# Supplementary Note: Sequential side-chain swaps in an antibody Fv against a methanobacterial universal stress protein

The target is a universal stress protein from Methanobacteriales, possibly one domain of it.

Target sequence: MILYKKILLPTDGSEYSEKAGEYAIWIADKSLSQIIVLNVVDTSYLRSLPQRDLELSLENEFQEEGNAAVQKFSQTLEKSQCEGKCSIPMVSMIKKGKPAQEIVKTIEEEGIDLVVIGASGKHGFNRLYPGSVTESVVRLASCPVLVVK

Starting binder, VH (H:) and VL (L:), each numbered sequentially from its first residue: VH: DVQLQESGPSLVKPSQTLSLTCSVTGDSVTSRLWSWIRKFPGNRLEYMGYVAPSGNTYYNPSLKSRISITRDTSKNQYYLDLNSVTTEDTATYYCANALMKYWGQGTLVTVSA VL: DIVLTQSPATLSVTPGNSVSLSCRASQSVSNNLHWYQQKSHESPRLLIKYATTLVSGIPSRFSGSGSGTDFTLSINSVETEDFGMYFCQQFSSFPLTFGGGTKLEIK

In silico complex, binder last:
Amino acid sequence: MILYKKILLPTDGSEYSEKAGEYAIWIADKSLSQIIVLNVVDTSYLRSLPQRDLELSLENEFQEEGNAAVQKFSQTLEKSQCEGKCSIPMVSMIKKGKPAQEIVKTIEEEGIDLVVIGASGKHGFNRLYPGSVTESVVRLASCPVLVVK
Amino acid sequence: DVQLQESGPSLVKPSQTLSLTCSVTGDSVTSRLWSWIRKFPGNRLEYMGYVAPSGNTYYNPSLKSRISITRDTSKNQYYLDLNSVTTEDTATYYCANALMKYWGQGTLVTVSA
Amino acid sequence: DIVLTQSPATLSVTPGNSVSLSCRASQSVSNNLHWYQQKSHESPRLLIKYATTLVSGIPSRFSGSGSGTDFTLSINSVETEDFGMYFCQQFSSFPLTFGGGTKLEIK
């Protein structure tokens, strides 16, 4: 029987990532795992901006969005813990950088043994093609990846 | 939540200064970068400029130094002044934050004799 | 200035069908492109950031694709609340610029 100790849940607050969060909670309950919920503030576009004032302000606003995304999952977990899943440990992390790179780096740094990540469709309803971050994580991760459609 | 509300005159005569106020609630006017955007008849949007938390400003070169963006921390407001207006400045004016996620409802300003 | 050209100017669709809206930039903006919706008598609403990232609270029927100069906003199974104007906006270079818009209307 395979038991996961640490599950990584990348989140951006979208319905894709929230659905992935539900699966992460179910697996963690069965495996008695810790969940690490991660938002990555994508800083790659900031390097092309001509104005430092705008760069700093956009970075701060994206940090606020990242905090909101991890808090959204925290509320989902809290609700589940009150329904008989009350012992799942959770850690929230906000990192800055390229999303796929920071996710893969976190796998190594935190000893992640399962990534649960949402998919996004190229044309909306068609969920056969994961988004570019999810595709990169699947290719580069050193542990199993569960892609939730 | 951050909320923005534009206020000011709806009619301005050519050659006068158009002065608008954006009232900010849910955050300090000094904590964020705040922008002015306008929408012309025919649905063309123009980014006008910003004031940053530092107090630094940026103005779109298309406005040829006619524009000034200022703020008042005691009233939690920031302002648009556009000098020497013409009928071509008739537009709906919006205030917004840097990401342009929070927008005011817009105020139509008509420039006419 | 970077010019964003949106096409078509008007798109008529029956609710339930899917649509794609185009935005083309006069020079590369990498992924620094946003999509906005504006309904009559409302302020613009941010839908997609960084060309592809769905903003929290926006329905999953919206998606964005593209990079560089060619971008697409897709709406899967259009709903009646989706009718209105759609604008793309770049923030790769100052001044920040918007596309001319696409009007999505009921057929």
């Amino acid at each position: 029987m395979i038991l996961y100790k640490k599950i990584l849940l990348p989140t951006d607050g979208s319905e894709y990532s929230e659905k992935a969060g539900e699966y992460a909670i179910w697996i963690a309950d069965k495996s008695l795992s810790q969940i690490i919920v991660l938002n990555v503030v994508d800083t790659s576009y900031l390097r092309s901006l001509p104005q430092r004032d705008l760069e700093l302000s956009l970075e701060n606003e994206f940090q606020e969005e990242g905090n909101a995304a991890v808090q959204k999952f925290s509320q989902t977990l809290e609700k589940s813990q009150c329904e008989g899943k009350c012992s799942i440990p959770m850690v929230s992390m906000i990192k800055k950088g390229k999303p796929a790179q920071e996710i893969v780096k976190t796998i190594e740094e935190e000893g992640i043994d399962l990534v649960v990540i949402g998919a996004s469709g190229k044309h909306g309803f068609n969920r056969l093609y994961p988004g570019s971050v999810t595709e990169s994580v699947v290719r580069l991760a050193s542990c199993p990846v569960l892609v939730v459609k | 939540d951050v909320q923005l509300q534009e206020s000011g005159p709806s009619l301005v005569k050519p050659s006068q200064t158009l002065s608008l106020t954006c009232s900010v609630t849910g955050d300090s006017v000094t904590s964020r970068l705040w922008s002015w955007i306008r929408k012309f008849p025919g649905n063309r949007l123009e980014y006008m400029g910003y004031v940053a938390p530092s107090g630094n400003t940026y103005y779109n070169p298309s406005l040829k130094s006619r524009i000034s963006i200022t703020r008042d921390t005691s009233k939690n407001q920031y302002y648009l002044d556009l000098n020497s207006v013409t009928t071509e400045d008739t537009a709906t004016y919006y205030c917004a934050n840097a990401l342009m996620k929070y927008w005011g409802q817009g105020t139509l300003v008509t420039v006419s004799a | 200035d970077i010019v964003l050209t949106q096409s078509p100017a008007t798109l008529s669709v029956t609710p339930g069908n899917s649509v794609s809206l185009s935005c083309r930039a006069s020079q590369s903006v990498s992924n620094n492109l946003h999509w906005y919706q504006q309904k009559s008598h409302e302020s613009p609403r941010l839908l997609i950031k960084y060309a592809t990232t769905l903003v929290s609270g926006i329905p999953s029927r919206f998606s964005g694709s593209g990079s560089g100069t060619d971008f697409t906003l897709s709406i899967n199974s259009v709903e009646t609340e989706d009718f209105g104007m759609y604008f793309c906006q770049q923030f790769s270079s100052f001044p920040l610029t918007f596309g001319g818009g696409t009007k999505l209307e009921i057929k």

Every structure and every binding effect described here is computed; none has been measured.

**Round 1.** The swap is L:Y50→F, in CDR-L2, where the tyrosine lies against target Y45 and F62. In the event of L:Y50→F, affinity for the target will probably increase, and the swap enters the running best. The new phenylalanine keeps both neighbors and adds target L58, while H:Y50 gains contact with target L54. A likely reason is that a ring without a hydroxyl suits this largely hydrophobic patch better.

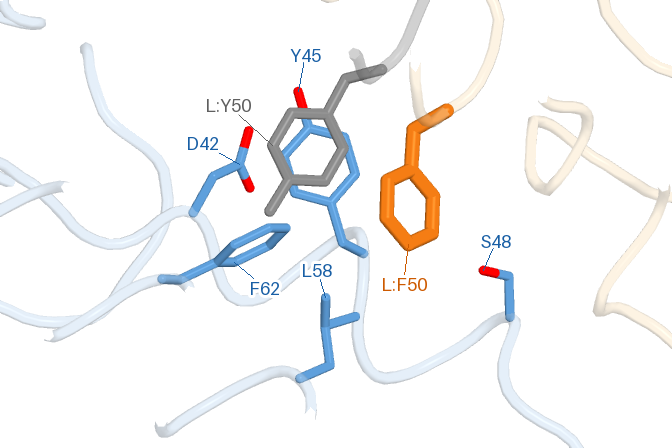
Close-up of L:Y50→F, with the old side chain in gray, the new one in orange and target residues, including Y45, L58 and F62, in blue. Each close-up shows one of several predicted models, with close polar atoms joined by dashes; a bond that most other predictions lack is treated as absent in the text.

**Round 2.** Two swaps arrive together, H:Y58→F + L:S92→P. H:Y58, in CDR-H2, only grazes target Q51; L:S92, in CDR-L3, just reaches target S48 and P50. Variant H:Y58→F + L:S92→P on the binder; predicted affinity decreased relative to the running best, so neither swap is kept. H:F58 now rests on target Q51 and L:P92 on target L49 and P50, and H:S54 and H:N56 both hydrogen-bond to target D53. Against that, H:L33 and H:Y50 lose contact with target D53, and L:F94 loses target Q51. The contacts give no clear reason for the decline, and the two swaps cannot be separated.

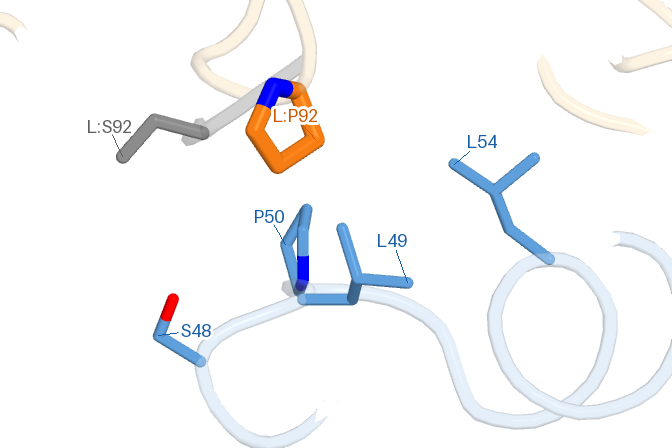
Close-up of L:S92→P, with target S48, L49, P50 and L54.

**Round 3.** The pair is L:N31→L + L:L54→Y. L:N31, in CDR-L1, skims target Y45 and S48; L:L54, in CDR-L2, lightly meets target K122. After L:N31→L + L:L54→Y, the predicted affinity for the target is about the same, and the running best stands. L:L31 still only skims target Y45. L:Y54 sits more fully against target K122 and forms a backbone-to-backbone hydrogen bond with it, and L:T53 reaches target H123. Meanwhile H:Y50 lets go of target L54, and L:F91 trades target L49 for L54. These gains and losses may simply cancel.

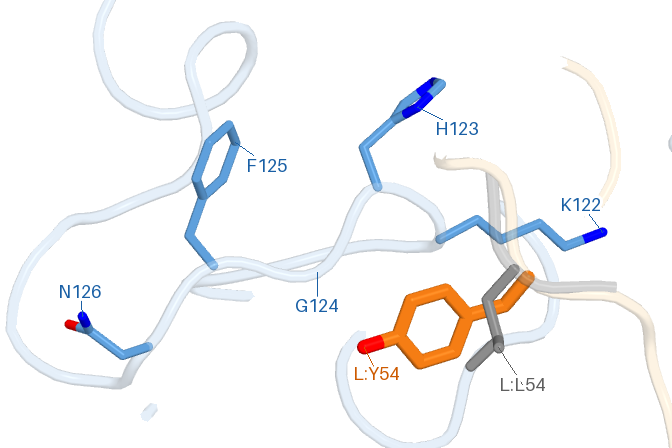
Close-up of L:L54→Y, with target residues including K122 and H123.

**Round 4.** The pair is L:N31→K + L:T53→L. L:N31 again has only slight contact with target Y45 and S48, while L:T53, in CDR-L2, hydrogen-bonds to target Y45. In the event of L:N31→K + L:T53→L, affinity for the target will probably increase, and both swaps join the running best. L:K31 settles on no lasting partner. L:L53 gives up the hydrogen bond but lies against target Y45 and H123, and L:F91 gains target L54. Added hydrophobic contact from the leucine may help, although the pair is tested only as a unit.

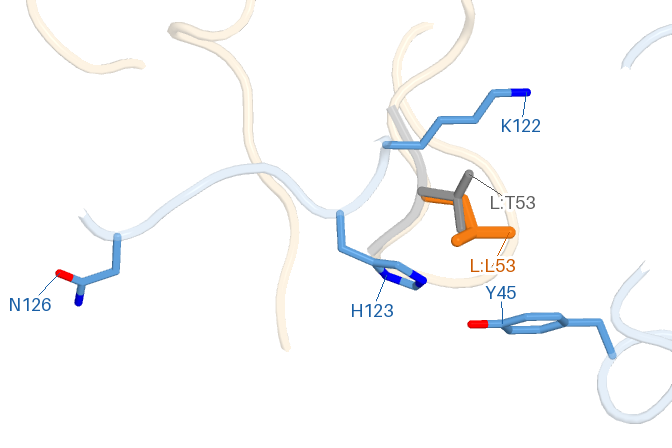
Close-up of L:T53→L, with target residues including Y45, K122 and H123.

**Round 5.** A single swap, H:R32→L, falls in CDR-H1, where the arginine forms a salt bridge with target E64. Variant H:R32→L on the binder; predicted affinity decreased relative to the running best, and the arginine stays. The leucine finds no lasting contact. Leucine carries no charge to pair with the glutamate, which probably accounts for the loss.

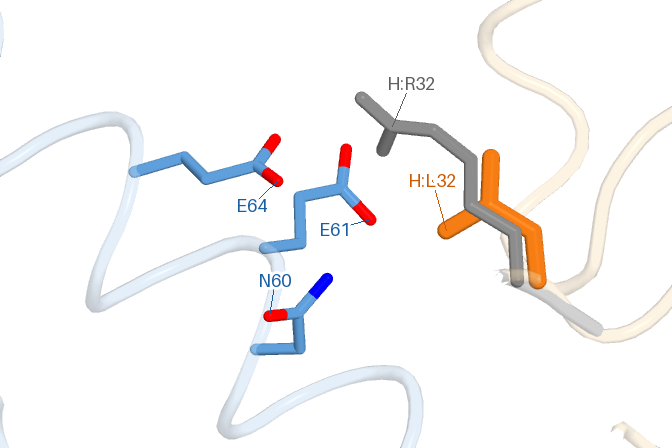
Close-up of H:R32→L, with target N60, E61 and E64.

**Round 6.** The pair is L:V55→Q + L:L96→I. L:V55, in CDR-L2, and L:L96, in CDR-L3, both lack a lasting contact with the target. After L:V55→Q + L:L96→I, the predicted affinity for the target is about the same, and neither swap is carried forward. L:Q55 comes just within reach of target E65, L:I96 remains without a partner, and L:F91 loses target L54. Little changes at the interface, which fits the flat outcome.

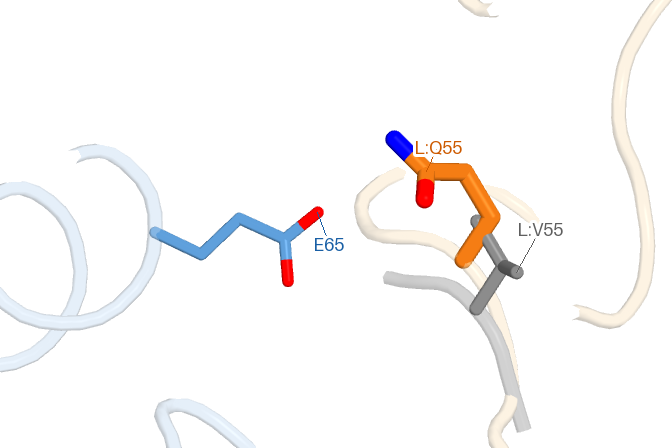
Close-up of L:V55→Q, with target E65.

**Round 7.** Three swaps come together, H:L33→K + H:Y50→L + L:S92→T. H:L33, in CDR-H1, lies against target D53 and L54; H:Y50, in CDR-H2, hydrogen-bonds to target Q51; L:S92 has slight contact with target S48 and P50. In the event of H:L33→K + H:Y50→L + L:S92→T, affinity for the target will probably decrease sharply, and all three are dropped. The model settles on no trustworthy placement for this variant, so its new contacts cannot be read. A charged lysine in place of a hydrophobic leucine beside target L54 is one plausible cause, but the blame cannot be divided among the three.

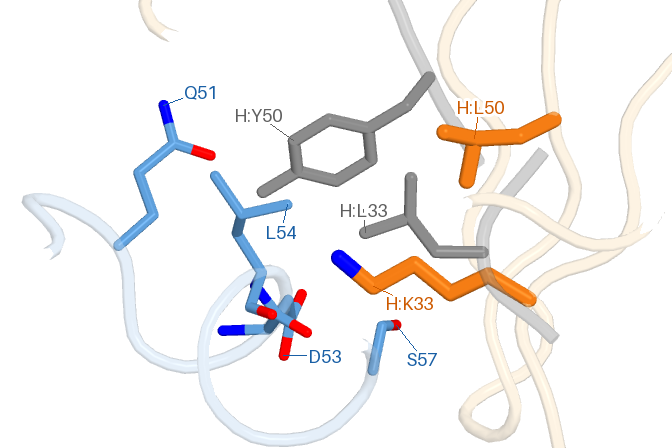
Close-up of H:L33→K + H:Y50→L, with target Q51, D53, L54 and S57.

**Round 8.** The swap is H:L33→I, alone, at the CDR-H1 position that lies against target D53 and L54. Variant H:L33→I on the binder; predicted affinity about matched to the running best, which keeps its leucine. The isoleucine holds both target residues and adds S57. The two side chains are similar in size and equally hydrophobic, so near-equivalence is unsurprising.

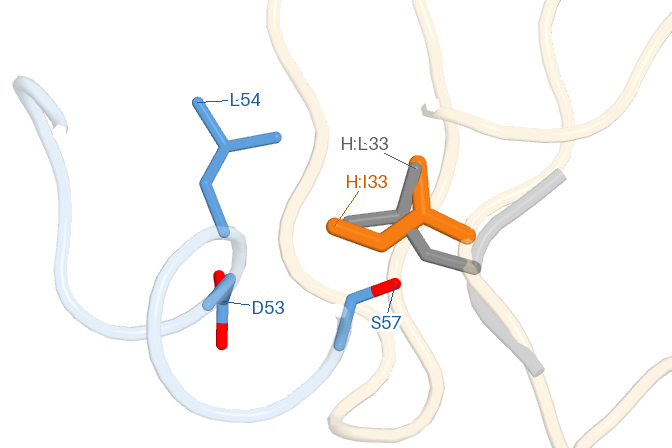
Close-up of H:L33→I, with target D53, L54 and S57.

**Round 9.** The set is H:L33→V + L:F50→Y + L:L53→T, the last two restoring the starting residues. H:L33 touches target D53 and L54, L:F50 touches target Y45, L58 and F62, and L:L53 touches target Y45 and H123. After H:L33→V + L:F50→Y + L:L53→T, the predicted affinity for the target is far lower, and the running best is unchanged. H:V33 meets target L54 and S57, with a hydrogen bond from its own backbone to S57, but leaves D53. L:Y50 loses target L58, L:T53 makes only fleeting contacts, and L:N32 loses its hydrogen bond to the backbone of target S48. Reduced hydrophobic contact in CDR-L2 probably contributes, though no single swap is isolated.

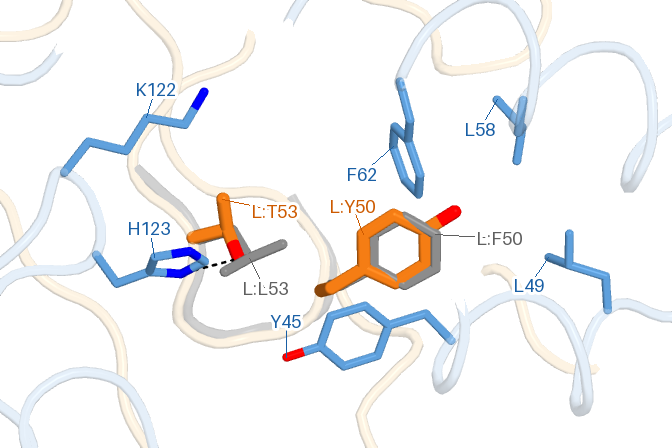
Close-up of L:F50→Y + L:L53→T, with target residues including Y45, L58, F62 and H123.

**Round 10.** The pair is H:Y50→P + L:L54→K. H:Y50 hydrogen-bonds to target Q51, and L:L54 shares a backbone-to-backbone hydrogen bond with target K122. In the event of H:Y50→P + L:L54→K, affinity for the target will probably decrease, and neither swap is kept. Both new residues lack lasting contacts, the binder shifts on the target, and L:F94 loses target P50. Proline cannot replace tyrosine's polar hydroxyl, and a lysine near target K122 places like charges close together; either could contribute.

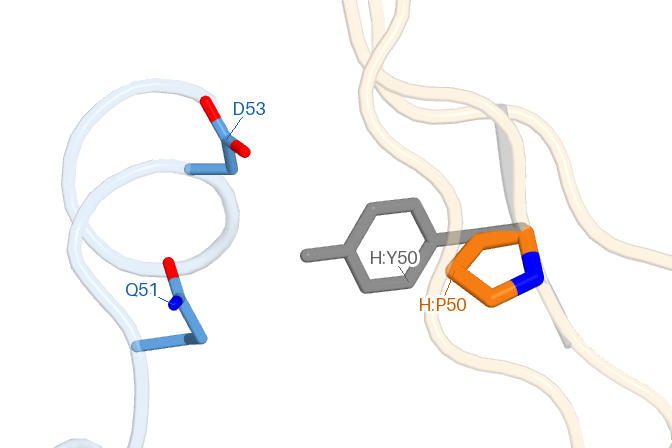
Close-up of H:Y50→P, with target Q51 and D53.

**Round 11.** The pair is H:L33→F + L:L53→T. H:L33 lies against target D53 and L54, and L:L53 against target Y45 and H123. Variant H:L33→F + L:L53→T on the binder; predicted affinity strongly decreased relative to the running best, so both leucines stay. H:F33 covers target D53, L54 and S57, H:K101 gains a salt bridge with target E65, and L:K31 reaches target Y45. L:T53, however, has no lasting contact, and H:A52 leaves target D53. Losing the hydrophobic contact at L:53 may matter, but the contacts alone do not explain so large a drop.

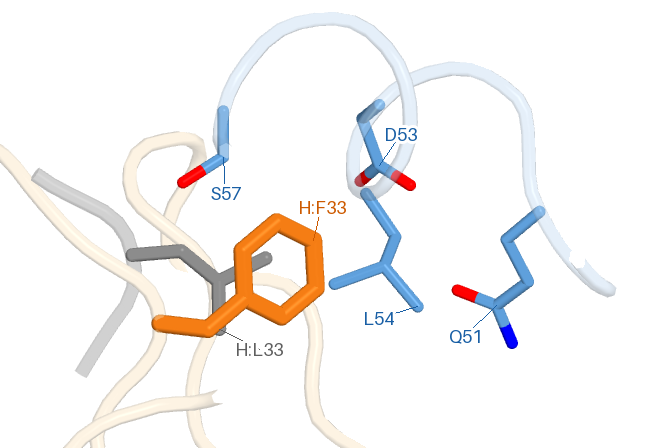
Close-up of H:L33→F, with target Q51, D53, L54 and S57.

**Round 12.** The set is H:A98→V + L:F50→Y + L:L53→T. H:A98, in CDR-H3, has slight contact with target S57 and E61; L:F50 meets target Y45, L58 and F62, and L:L53 meets target Y45 and H123. After H:A98→V + L:F50→Y + L:L53→T, the predicted affinity for the target is far lower, and none of the three is kept. H:V98 gains target L54 and L58, and L:K31 reaches target Y45. L:Y50 loses target L58, L:T53 has no lasting contact, H:L33 leaves target D53, and L:N32 loses its hydrogen bond to the backbone of target S48. The weaker CDR-L2 contacts probably outweigh the gain at H:98, although the set does not prove it.

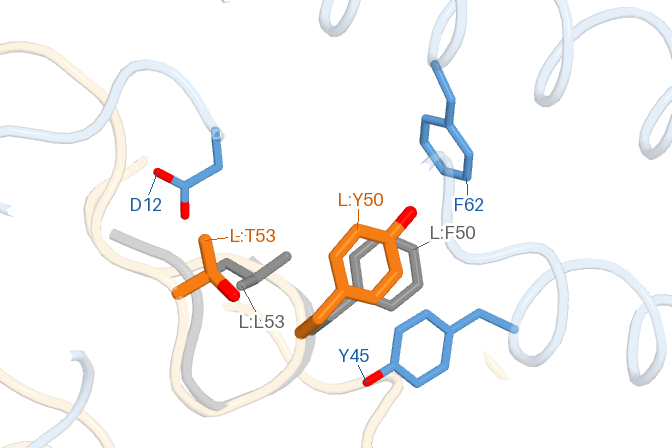
Close-up of L:F50→Y + L:L53→T, the old binder laid onto the new pose, with target D12, Y45 and F62.

**Round 13.** The set is H:A98→L + L:S30→G + L:V55→Q. H:A98 only brushes target S57 and E61, while L:S30, in CDR-L1, and L:V55 have no lasting contact. In the event of H:A98→L + L:S30→G + L:V55→Q, affinity for the target will probably increase, and all three swaps enter the running best. H:L98 now lies against target L54. L:G30 touches nothing lasting, L:Q55 only nears target E65, and L:F91 loses target L54. The larger hydrophobic side chain at H:98 is the likeliest contributor, but it is not tested apart from the other two.

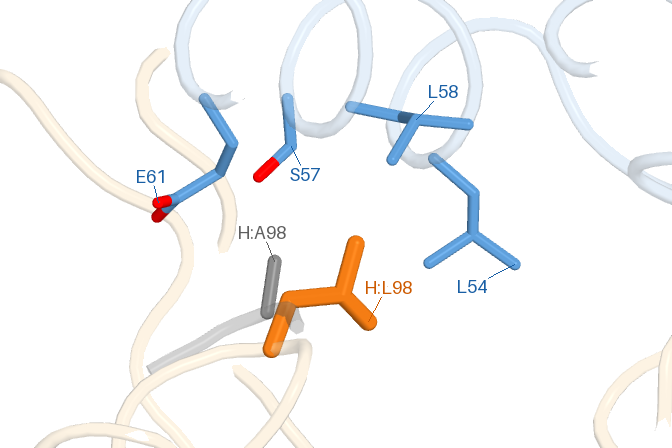
Close-up of H:A98→L, with target L54, S57, L58 and E61.

**Round 14.** The set is H:R32→L + H:L33→F + L:K31→P. H:R32 forms the salt bridge with target E64, H:L33 lies against target L54 and S57, and L:K31 has no lasting partner. Variant H:R32→L + H:L33→F + L:K31→P on the binder; predicted affinity strongly decreased relative to the running best, and all three are dropped. H:L32 merely brushes target S57, and H:F33 meets target D53 and L54. L:P31 and L:N32 gain contacts around target S48, the former also touching Y45. H:Y50 loses target L54 and H:A52 loses target D53, while H:D27 no longer sits near the like-charged target E64. The lost salt bridge probably contributes, as leucine cannot pair with a glutamate.

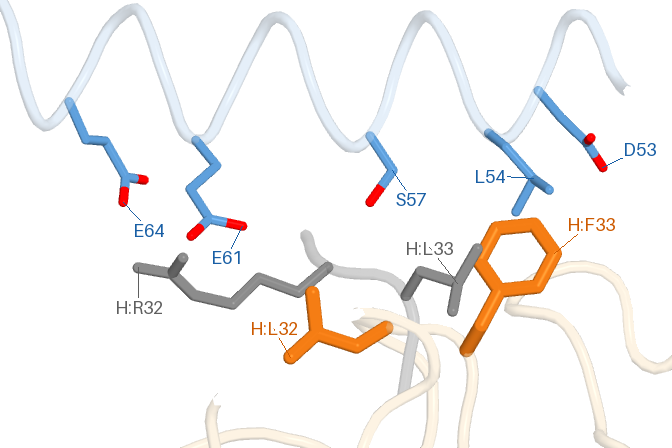
Close-up of H:R32→L + H:L33→F, with target D53, L54, S57, E61 and E64.

**Round 15.** The pair is L:T52→V + L:F91→L. L:T52, in CDR-L2, has no lasting contact; L:F91, in CDR-L3, lies against target L49. After L:T52→V + L:F91→L, the predicted affinity for the target is about the same, and the running best is retained. L:V52 grazes target Y45, and L:L91 lightly touches target S48, L49 and P50. Leucine is still hydrophobic, which may be enough at this position.

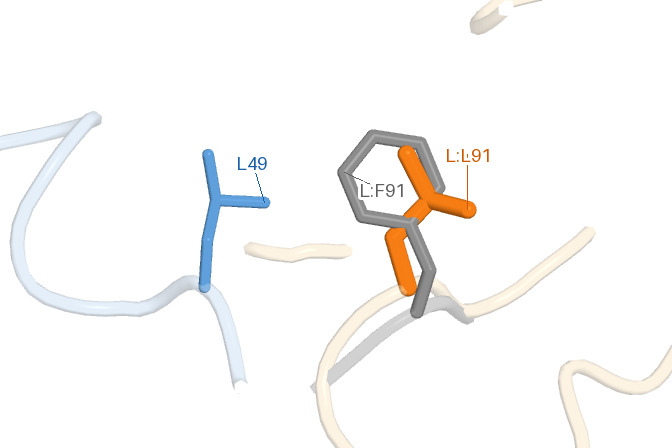
Close-up of L:F91→L, with target L49.

**Round 16.** The pair is H:S31→N + L:N32→L. H:S31, in CDR-H1, has no lasting contact, whereas the side chain of L:N32, in CDR-L1, hydrogen-bonds to the backbone of target S48. In the event of H:S31→N + L:N32→L, affinity for the target will probably decrease, and both original residues stay. H:N31 grazes target N60, and L:L32 lies against target S48 and L49. Leucine's side chain cannot hydrogen-bond, so the lost bond is a plausible cause, with the caveat that two swaps change at once.

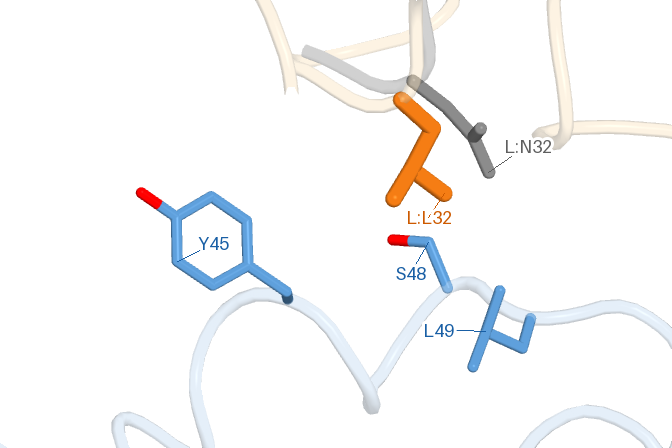
Close-up of L:N32→L, with target Y45, S48 and L49.

**Round 17.** The pair is L:F50→Y + L:L53→T, again restoring the starting residues, this time with no other swap. L:F50 lies against target Y45, L58 and F62, and L:L53 against target Y45. Variant L:F50→Y + L:L53→T on the binder; predicted affinity strongly decreased relative to the running best, which keeps F50 and L53. L:Y50 loses target L58, L:T53 barely reaches target Y45, and the binder shifts. H:L99 gains target E61 and L:F91 gains target L58, but L:N32 loses its hydrogen bond to the backbone of target S48, and L:F94 loses target P50 and Q51. Two more polar side chains probably suit this hydrophobic patch less well.

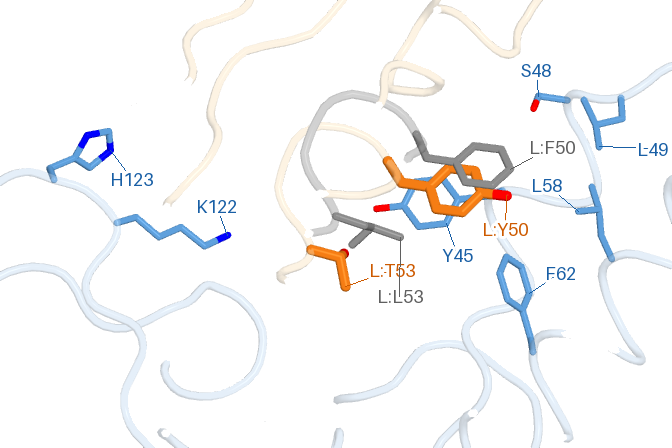
Close-up of L:F50→Y + L:L53→T, with target residues including Y45, L58, F62 and H123.

The overall best is the design set in round 13, carrying H:A98→L + L:S30→G + L:N31→K + L:Y50→F + L:T53→L + L:V55→Q. Its predicted affinity is far higher than that of the starting binder.

Final binder, VH then VL: VH: DVQLQESGPSLVKPSQTLSLTCSVTGDSVTSRLWSWIRKFPGNRLEYMGYVAPSGNTYYNPSLKSRISITRDTSKNQYYLDLNSVTTEDTATYYCANLLMKYWGQGTLVTVSA VL: DIVLTQSPATLSVTPGNSVSLSCRASQSVGKNLHWYQQKSHESPRLLIKFATLLQSGIPSRFSGSGSGTDFTLSINSVETEDFGMYFCQQFSSFPLTFGGGTKLEIK

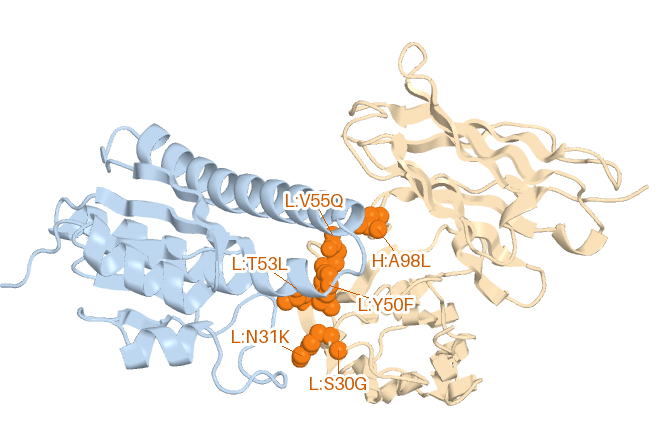
The whole final complex, target in pale blue and binder in pale orange, with the side chains that differ from the start as orange spheres.

**What this target wants from a binder.** The predictions favor a hydrophobic light-chain CDR-L2 against target Y45, L58 and F62. Phenylalanine at L:50 is supported by a swap tested alone. Leucine at L:53 is supported only in company, but returning both positions to tyrosine and threonine is predicted to be very costly.

Beside this patch, the target's helices present acidic residues. The predictions favor a positive charge at H:32 to meet target E64, since leucine alone there does worse. In the final model, L:K49 pairs with target E65, H:N97 hydrogen-bonds to target E61, and H:S54 and H:N56 hydrogen-bond to target D53. None of these four is varied, so their value is inferred from contacts only.

Between these charges, target L54 favors hydrophobic partners. At H:33, leucine and isoleucine are about equal; valine, phenylalanine and lysine appear only in combinations that fare far worse, so they are doubtful rather than excluded. Leucine at H:98 looks favorable, though it is untested by itself. Tyrosine at H:50 and asparagine at L:32, which hydrogen-bond to target Q51 and to the backbone of target S48, seem worth keeping, again on evidence from combined swaps.

L:91 appears to accept leucine as well as phenylalanine, and L:55 tolerates glutamine. The predictions advise most clearly against removing the charge at H:32 and against making L:50 and L:53 polar together.